An arginine near the end of a helix marked this site, on a face it shared with other basic residues and a few hydrophobic ones. The target was a DUF4105 domain-containing protein from Chloroflexota, and the binder an antibody Fv. All structures and binding outcomes here came from prediction, and none was measured experimentally.

Target: MMSDIDKADIIAGRLRQEPYRLLNNDCITKSVRLKRECRALGIPVKVVVCIGLARARWFGRWLTIPVIHGWGEVGGHRIETSRPLGSSGIWGIVPVDIRPVISIRF

Starting Fv: VH: EVKLEESGGGLVQPGGSMKLSCVASGFTYSYYGVNWVRQSPEKGLEWVAEIDIDDTLDVTYYAESVKGRFTISSDKSKRSVYLQMNNLRAEDTGIYFCSLDIGPSTYWGQGTLVTVSS VL: QAVVTQESALTTSPGETVTLTCRSSTGAIGEGHVVNWVQEKPDHLFTGLIGGTSNRVPGVPARFSGSLIGDKAALTITGAQTDDEAIYFCALLLPSGWVFGGGTKLTVL

Predicted structure:
């Protein structure tokens, strides 16, 4: 018997495999799609959108950069819907860790 | 008992406009989805639009064939969902149903006929 | 354009078990997909049966069950009754929205 978190993560796994497209299939829109699909299974999801700080690697140096990021929450557990490192550091920047500063949930 | 009641269908000329209504009652959830689905002999069942309703933000979705022409909206105080249909075409002819999704449970109305003909 | 395919017609007898299937042109239907089943009776009377692949809508008889079989979704009627004669549609939630199959006409003789 699979938990709600396990079911949501299967859906999120599929979403993570989809190509990232700003405004059409980015981390926020993928998280909203997670919420939609989980609602149809009876699984409540909150979408969290934050302004946060990410550590990124740029030609062997660590940088802290501001980011806007979104994910889903099921029962208080964060479920990522977009691959933070899937593009392998386009422009030499590879963000690896996002710390939220200000967030909203919906 | 969950009940859905559609209204607003009728005869309209191509290029015209029409507004459908769906009133849903018999449930207490603040977290649900409403879909418009149409049925025609040529295309069978065709999903048209969805509105996902919760306490903070409603999200809308549209079939590609109706984007830019149709607008789904809600009045939560009346438990009503509307479909504003503009620039209607002959291929929009069909019986329009609202369906309510409460978690995995789906409920359907009786439908309202929309005929787009000169 | 995703296409959802169902058997066009099936015939069964009262008391028999019958399984209707639902296949997607986009690939296998699995645990991460959402599938709904709906019954249509005359005149255009739609009743939701199964949502979220396997969850019976309240009030739907226990002889109806939803599952995954191989790469398809399935609706099984265990012990079919004459009043189960109807058209059955599956719907799959895809990125483009809900996609309905063409429906299976079930005849119970």
């Amino acid at each position: 018997m699979m938990s709600d978190i396990d079911k949501a993560d299967i859906i999120a796994g599929r979403l993570r495999q989809e190509p990232y497209r700003l405004l059409n299939n980015d981390c926020i829109t993928k998280s909203v799609r997670l919420k939609r699909e989980c609602r149809a299974l009876g699984i409540p999801v909150k979408v969290v959108v934050c302004i946060g700080l990410a550590r990124a690697r740029w030609f062997g140096r660590w940088l802290t950069i501001p980011v806007i990021h979104g994910w889903g929450e099921v029962g208080g557990h964060r479920i990522e819907t977009s691959r933070p490192l899937g593009s392998s550091g386009i422009w030499g920047i590879v963000p690896v860790d996002i710390r939220p500063v200000i967030s909203i949930r919906f | 008992e969950v009940k859905l009641e559609e209204s607003g269908g009728g005869l309209v000329q191509p290029g015209g406009s029409m507004k459908l209504s769906c009133v849903a009652s018999g449930f207490t959830y603040s977290y649900y989805g409403v879909n418009w689905v149409r049925q025609s002999p040529e295309k069978g069942l065709e999903w048209v639009a969805e509105i996902d309703i919760d306490d903070t933000l409603d999200v809308t979705y549209y079939a590609e064939s109706v984007k830019g022409r149709f607008t789904i909206s809600s009045d939560k105080s009346k438990r009503s969902v509307y479909l504003q249909m503009n620039n209607l075409r002959a291929e929009d002819t069909g019986i329009y149903f609202c369906s309510l999704d409460i978690g995995p449970s789906t409920y359907w109305g009786q439908g309202t006929l929309v005929t787009v003909s000169s | 354009q995703a296409v959802v395919t169902q058997e066009s017609a099936l015939t069964t007898s009262p008391g028999e078990t019958v399984t209707l299937t639902c296949r997607s042109s986009t690939g296998a239907i699995g645990e991460g997909h959402v599938v709904n089943w709906v019954q249509e009776k005359p005149d255009h009377l739609f009743t939701g049966l199964i949502g979220g692949t396997s969850n019976r809508v309240p009030g739907v008889p226990a002889r109806f069950s939803g599952s995954l079989i191989g790469d398809k979704a399935a609706l099984t009627i265990t012990g079919a009754q004459t009043d189960d004669e109807a058209i059955y549609f599956c719907a799959l939630l895809l990125p483009s929205g809900w996609v309905f199959g063409g429906g299976t006409k079930l005849t119970v003789l």

Numbering is sequential along each chain. Binder residues are marked heavy or light, and the rest are the target's. Each round mutated the incumbent, the best design so far, which stayed in place unless beaten.

Round 1 tried heavy D52->Y in CDR-H2, where the aspartate formed a salt bridge with R39. The prediction was that binding would be severely compromised. The variant could not be placed confidently on the target, so the lost charge pair was only a possible cause.

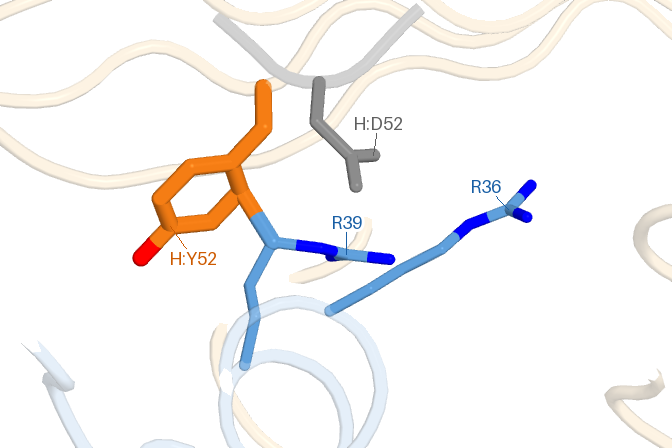
Heavy D52->Y with R36 and R39; close-ups show the old side chain gray, the new one orange and target residues blue. Here and below, any dashes link polar atoms that lie close in one sampled model; the text counts only contacts that most of the models share.

Round 2 combined heavy Y31->D + light G32->V. The CDR-H1 tyrosine lay against K35 and R39, while the CDR-L1 glycine grazed I10, I11, R14 and E37. The change seemed to help predicted binding, and this became the incumbent. The aspartate paired with K35, the valine packed against K7, I10 and I11, and heavy P104 reached G42. Either the added charge pair or the hydrophobic contact could have been responsible.

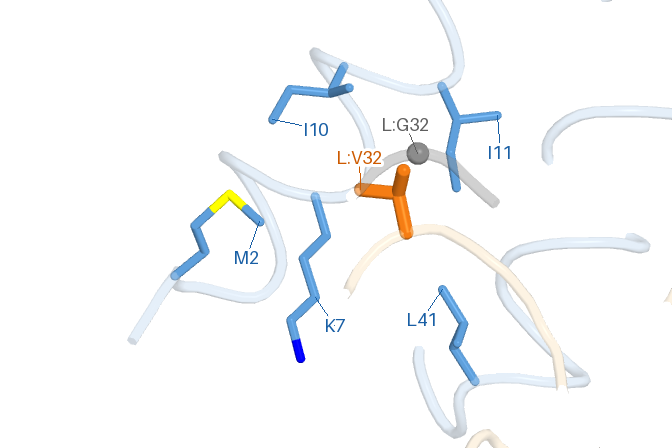
Light G32->V with M2, K7, I10, I11 and L41.

Round 3 tested heavy D31->W + light P95->W, replacing the partner of K35 and a CDR-L3 proline that brushed R33. Predicted affinity came out far behind the incumbent's. The heavy tryptophan lay on K35, R39 and P44, and the light one on R33. Their bulk apparently did not repay the loss of the salt bridge, the heavy P104 contact and a backbone hydrogen bond between light G52 and A40.

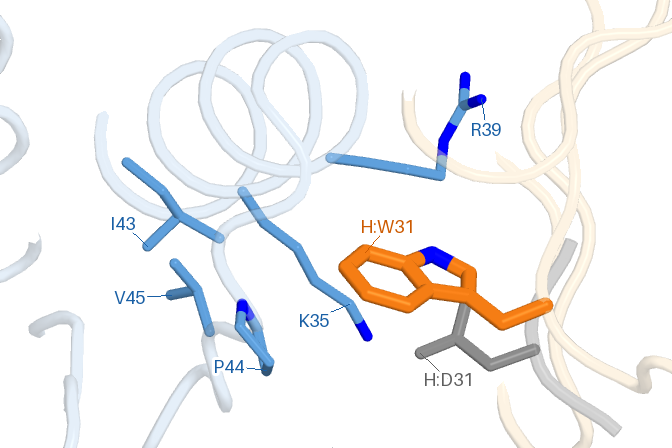
Heavy D31->W with K35, R39, I43, P44 and V45.

Round 4 introduced heavy G103->R + light N55->R. The CDR-H3 glycine skimmed R39 and A40, and the CDR-L2 asparagine skimmed L41. In the model, the pair appeared to compromise binding badly. No reliable pose emerged, though two extra positive charges plausibly suited this basic helix poorly.

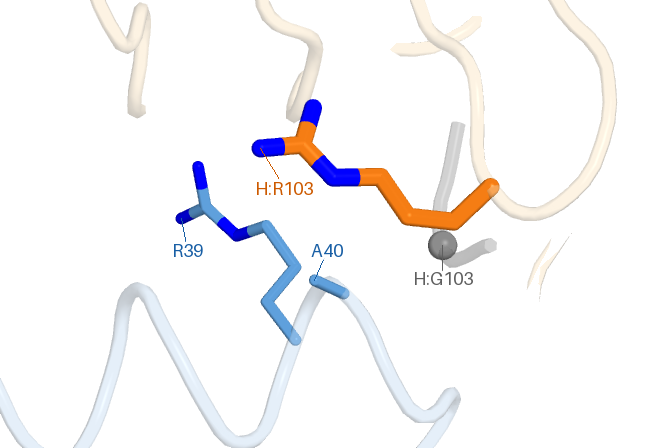
Heavy G103->R with R39 and A40.

Round 5 made heavy G33->S + heavy P104->K, at a CDR-H1 glycine just touching R39 and the CDR-H3 proline resting on G42. The mutant looked like a step backward in predicted binding. The serine added little, and the lysine reached L41 as well as G42. The heavy D31 bridge to K35 and the light G52 bond to A40 both disappeared, suggesting a less favorable seating.

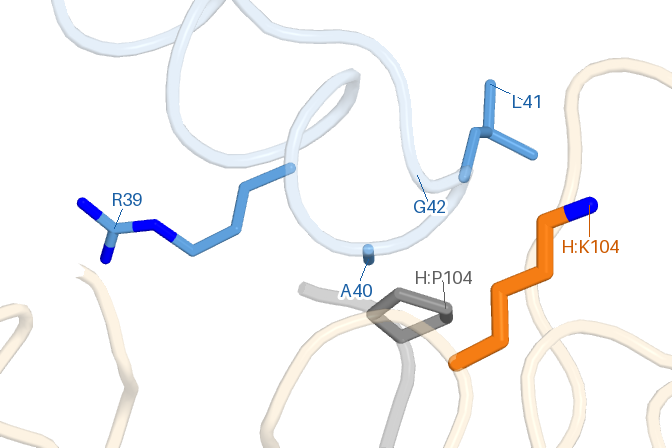
Heavy P104->K with R39, A40, L41 and G42.

Round 6 tried light V34->I, at a CDR-L1 valine packed against A40 and L41. With this mutation, modelled binding would probably be weakened. The isoleucine added contact with E37, but light L93 lost its own contact there. The extra carbon may have crowded a tight spot.

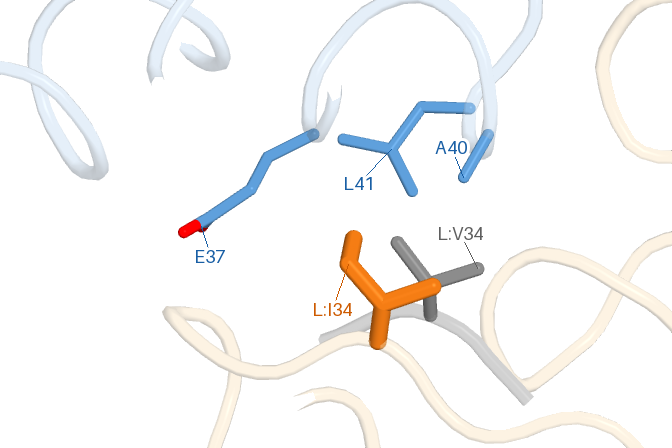
Light V34->I with E37, A40 and L41.

Round 7 paired heavy L57->Q + heavy P104->V, whose original side chains touched F106 and G42 respectively. The change seemed to hurt predicted binding greatly. The glutamine still met F106, the valine shifted to L41, and the light G52 bond to A40 broke. A polar group on a hydrophobic patch, a loop without its proline, or both could have been at fault.

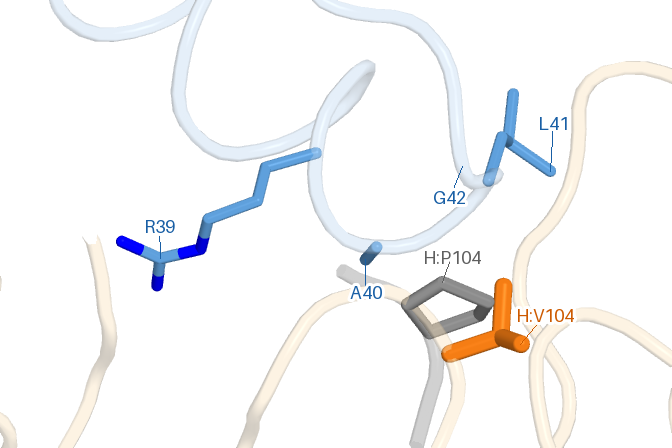
Heavy P104->V with R39, A40, L41 and G42.

Round 8 tested light V34->A, again at the valine facing A40 and L41. Computed affinity came out ahead, making this the incumbent. The alanine kept both contacts, while light W98 now packed on A40 and heavy E50 on R36. Together with the isoleucine result, this suggested that a smaller side chain let the helix settle closer.

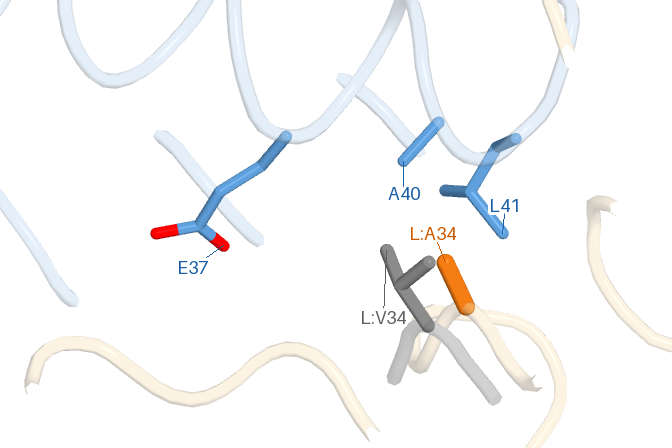
Light V34->A with E37, A40 and L41.

Round 9 combined heavy P104->H + light E31->V. The proline sat on G42, and the CDR-L1 glutamate lay against M2 and hydrogen-bonded to its backbone. By the prediction, the pair appeared to weaken binding. The histidine bonded to the L41 backbone, but the valine could only pack on M2, and the light G52 bond to A40 vanished. Those lost bonds may have outweighed new polar contacts to K46 and R105.

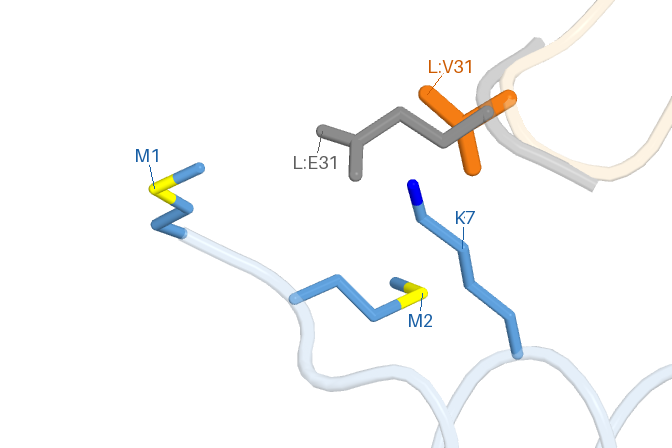
Light E31->V with M1, M2 and K7.

Round 10 made light V32->L + light G51->L. The valine covered K7, I10 and I11, and the framework glycine grazed A40. The mutant looked like a big step backward in modelled binding. Light L32 kept the same partners, while light L51 only brushed R39 through G42. Heavy Y32 and heavy E50 lost their polar links to R39, perhaps because added bulk displaced the helix.

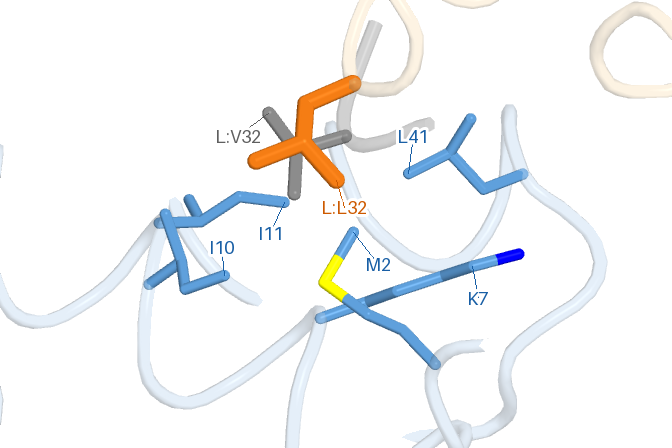
Light V32->L with M2, K7, I10, I11 and L41.

Round 11 tried heavy Y32->S + heavy P104->Y. The CDR-H1 tyrosine made a backbone hydrogen bond to R39, and the proline touched G42. Predicted binding would probably suffer with these mutations. The serine hardly reached R39, and the new tyrosine covered L41 and G42. As with every replacement of this proline, the light G52 bond to A40 was lost, hinting that the proline helped position the helix end.

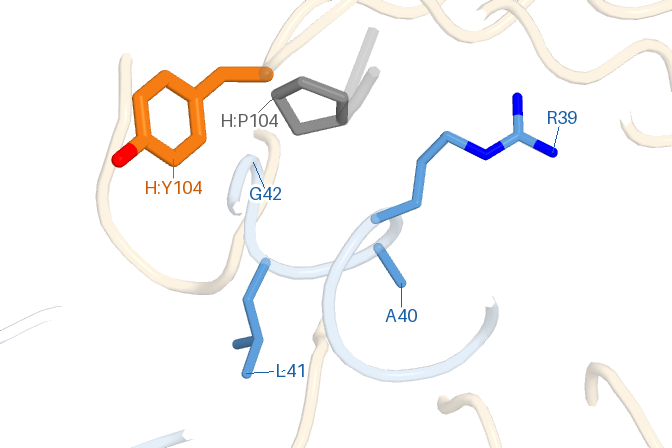
Heavy P104->Y with R39, A40, L41 and G42.

Round 12 tested heavy E50->Q, at a CDR-H2 glutamate that packed on R36 and formed salt bridges with R36 and R39. The change seemed to do essentially nothing to predicted binding, and was not kept. The glutamine hydrogen-bonded to R36 while heavy D31 picked up R39, which probably compensated for the missing charge.

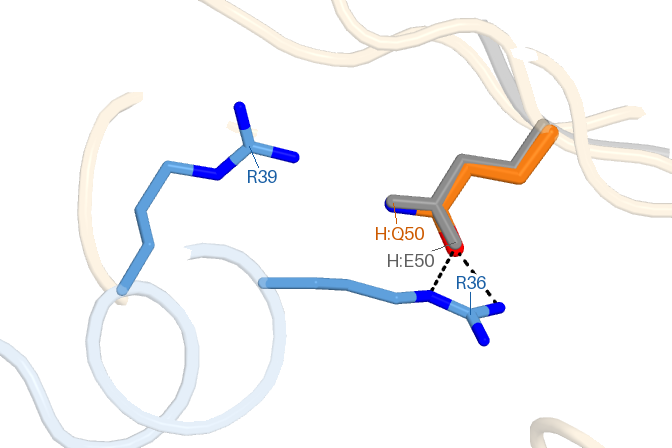
Heavy E50->Q with R36 and R39.

Round 13 combined heavy D52->Y + heavy T56->V in CDR-H2. The aspartate paired with R39, and the threonine rested on F106. Predicted affinity came out ahead, and the pair entered the incumbent. The tyrosine lay across V32, K35 and R36, the valine met V32, V47 and F106, and heavy D31 switched its salt bridge from K35 to R39. Hydrophobic burial around V32 likely helped. The same tyrosine had fared badly alone in round 1, so it apparently depended on the valine, the mutations adopted since, or both.

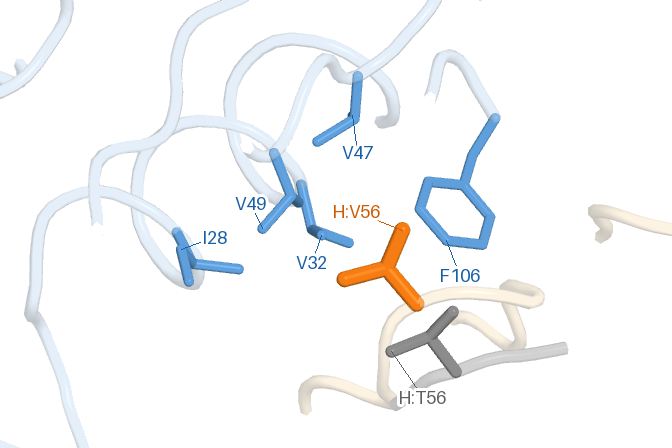
Heavy T56->V with I28, V32, V47, V49 and F106, the old binder laid onto the new pose.

Round 14 introduced heavy L57->N + heavy G103->R. The leucine now packed on T29 and V32, and the glycine lay just off R39 and A40. According to the model, the pair appeared to compromise binding severely. The asparagine held no stable contact, and the arginine sat close to R39. Lost packing and charge repulsion were both plausible causes.

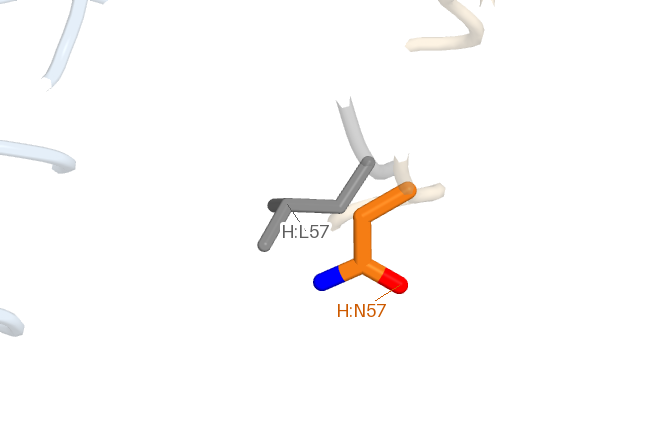
Heavy L57->N, the old binder laid onto the new pose, with no target residue near enough to draw.

Round 15 made heavy Y52->R + light P95->E. The tyrosine spanned V32, K35 and R36, and the proline now touched R14. The mutant looked like a setback for predicted binding. The arginine merely grazed R36 and R39, while the glutamate bridged to R14 but came near E18. The new bridge apparently could not offset that like-charge neighbor and the lost aromatic packing.

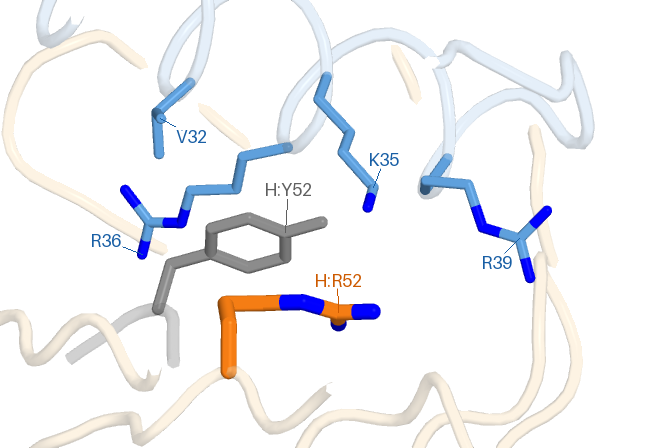
Heavy Y52->R with V32, K35, R36 and R39.

Round 16 tried heavy Y52->T + light G52->S, changing the same tyrosine and the CDR-L2 glycine whose backbone bonded to A40. Modelled binding would probably be reduced by this pair. The serine bonded to the backbone of A40 and G42 and touched L41, but the threonine packed only on R39. Heavy D54 also left V32, so thinner coverage there was a likely cost.

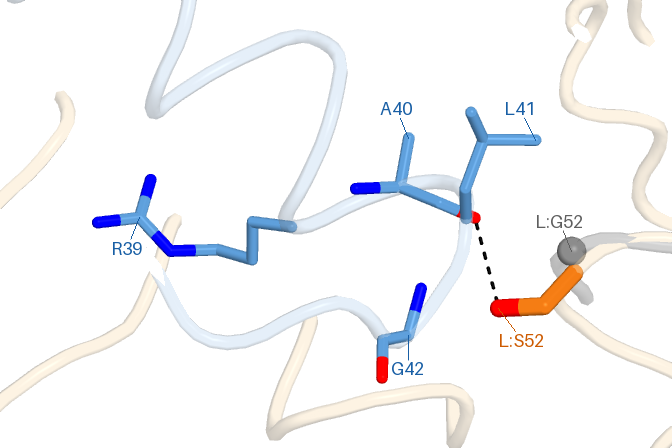
Light G52->S with R39, A40, L41 and G42.

Round 17 tested heavy Y52->R + heavy D54->E. Beside the tyrosine on V32, K35 and R36, the aspartate packed on V32 and K35 and formed a salt bridge with K35. The change seemed to hurt predicted binding heavily. The glutamate kept only the bridge, the arginine came close to R39, and heavy V56 lost V32. Repulsion and a less covered V32 probably both contributed.

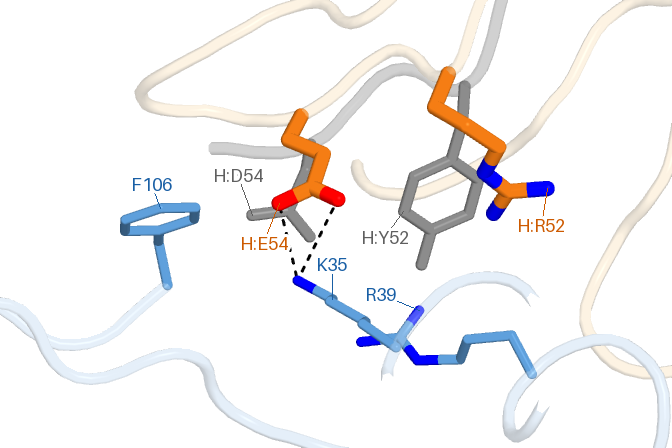
Heavy Y52->R + heavy D54->E with K35, R39 and F106, the old binder laid onto the new pose.

The best design was that of round 13, carrying heavy Y31->D + heavy D52->Y + heavy T56->V + light G32->V + light V34->A. It was predicted to bind far better than the start, with a confidently modelled interface.

Final Fv: VH: EVKLEESGGGLVQPGGSMKLSCVASGFTYSDYGVNWVRQSPEKGLEWVAEIYIDDVLDVTYYAESVKGRFTISSDKSKRSVYLQMNNLRAEDTGIYFCSLDIGPSTYWGQGTLVTVSS VL: QAVVTQESALTTSPGETVTLTCRSSTGAIGEVHAVNWVQEKPDHLFTGLIGGTSNRVPGVPARFSGSLIGDKAALTITGAQTDDEAIYFCALLLPSGWVFGGGTKLTVL

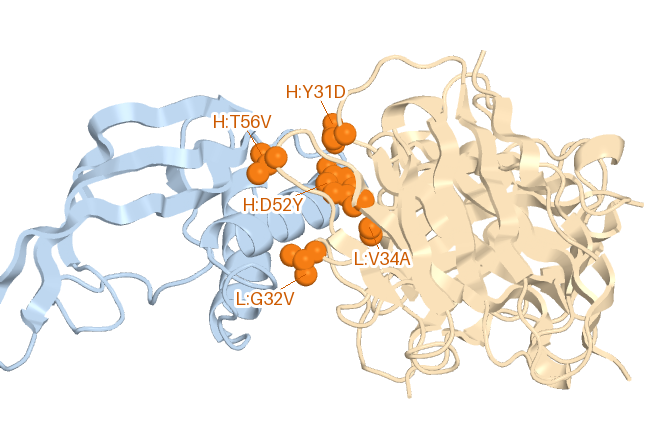
The final complex, with the target pale blue, the binder pale orange and side chains differing from the start as orange spheres.

The predictions favored acidic residues at heavy 31 and 54 facing R39 and K35, and a polar partner for R36 at heavy 50, where glutamine did about as well as glutamate when tested. They favored hydrophobic cover over V32 and its neighbors from heavy Y52, V56 and L57, though the tyrosine worked only in context. On the light side, the preferred design had valine at 32 against K7 and I10, glutamate at 31 by M2 and K7, and a small alanine at 34 against A40 and L41.

The predictions argued against arginine near R39, polar replacements for heavy L57, and extra bulk around A40. They also favored keeping heavy P104 and the backbone bond from light G52 to A40. Most of these lessons came from paired mutations, and the clearest isolated gain was the smaller side chain at light 34.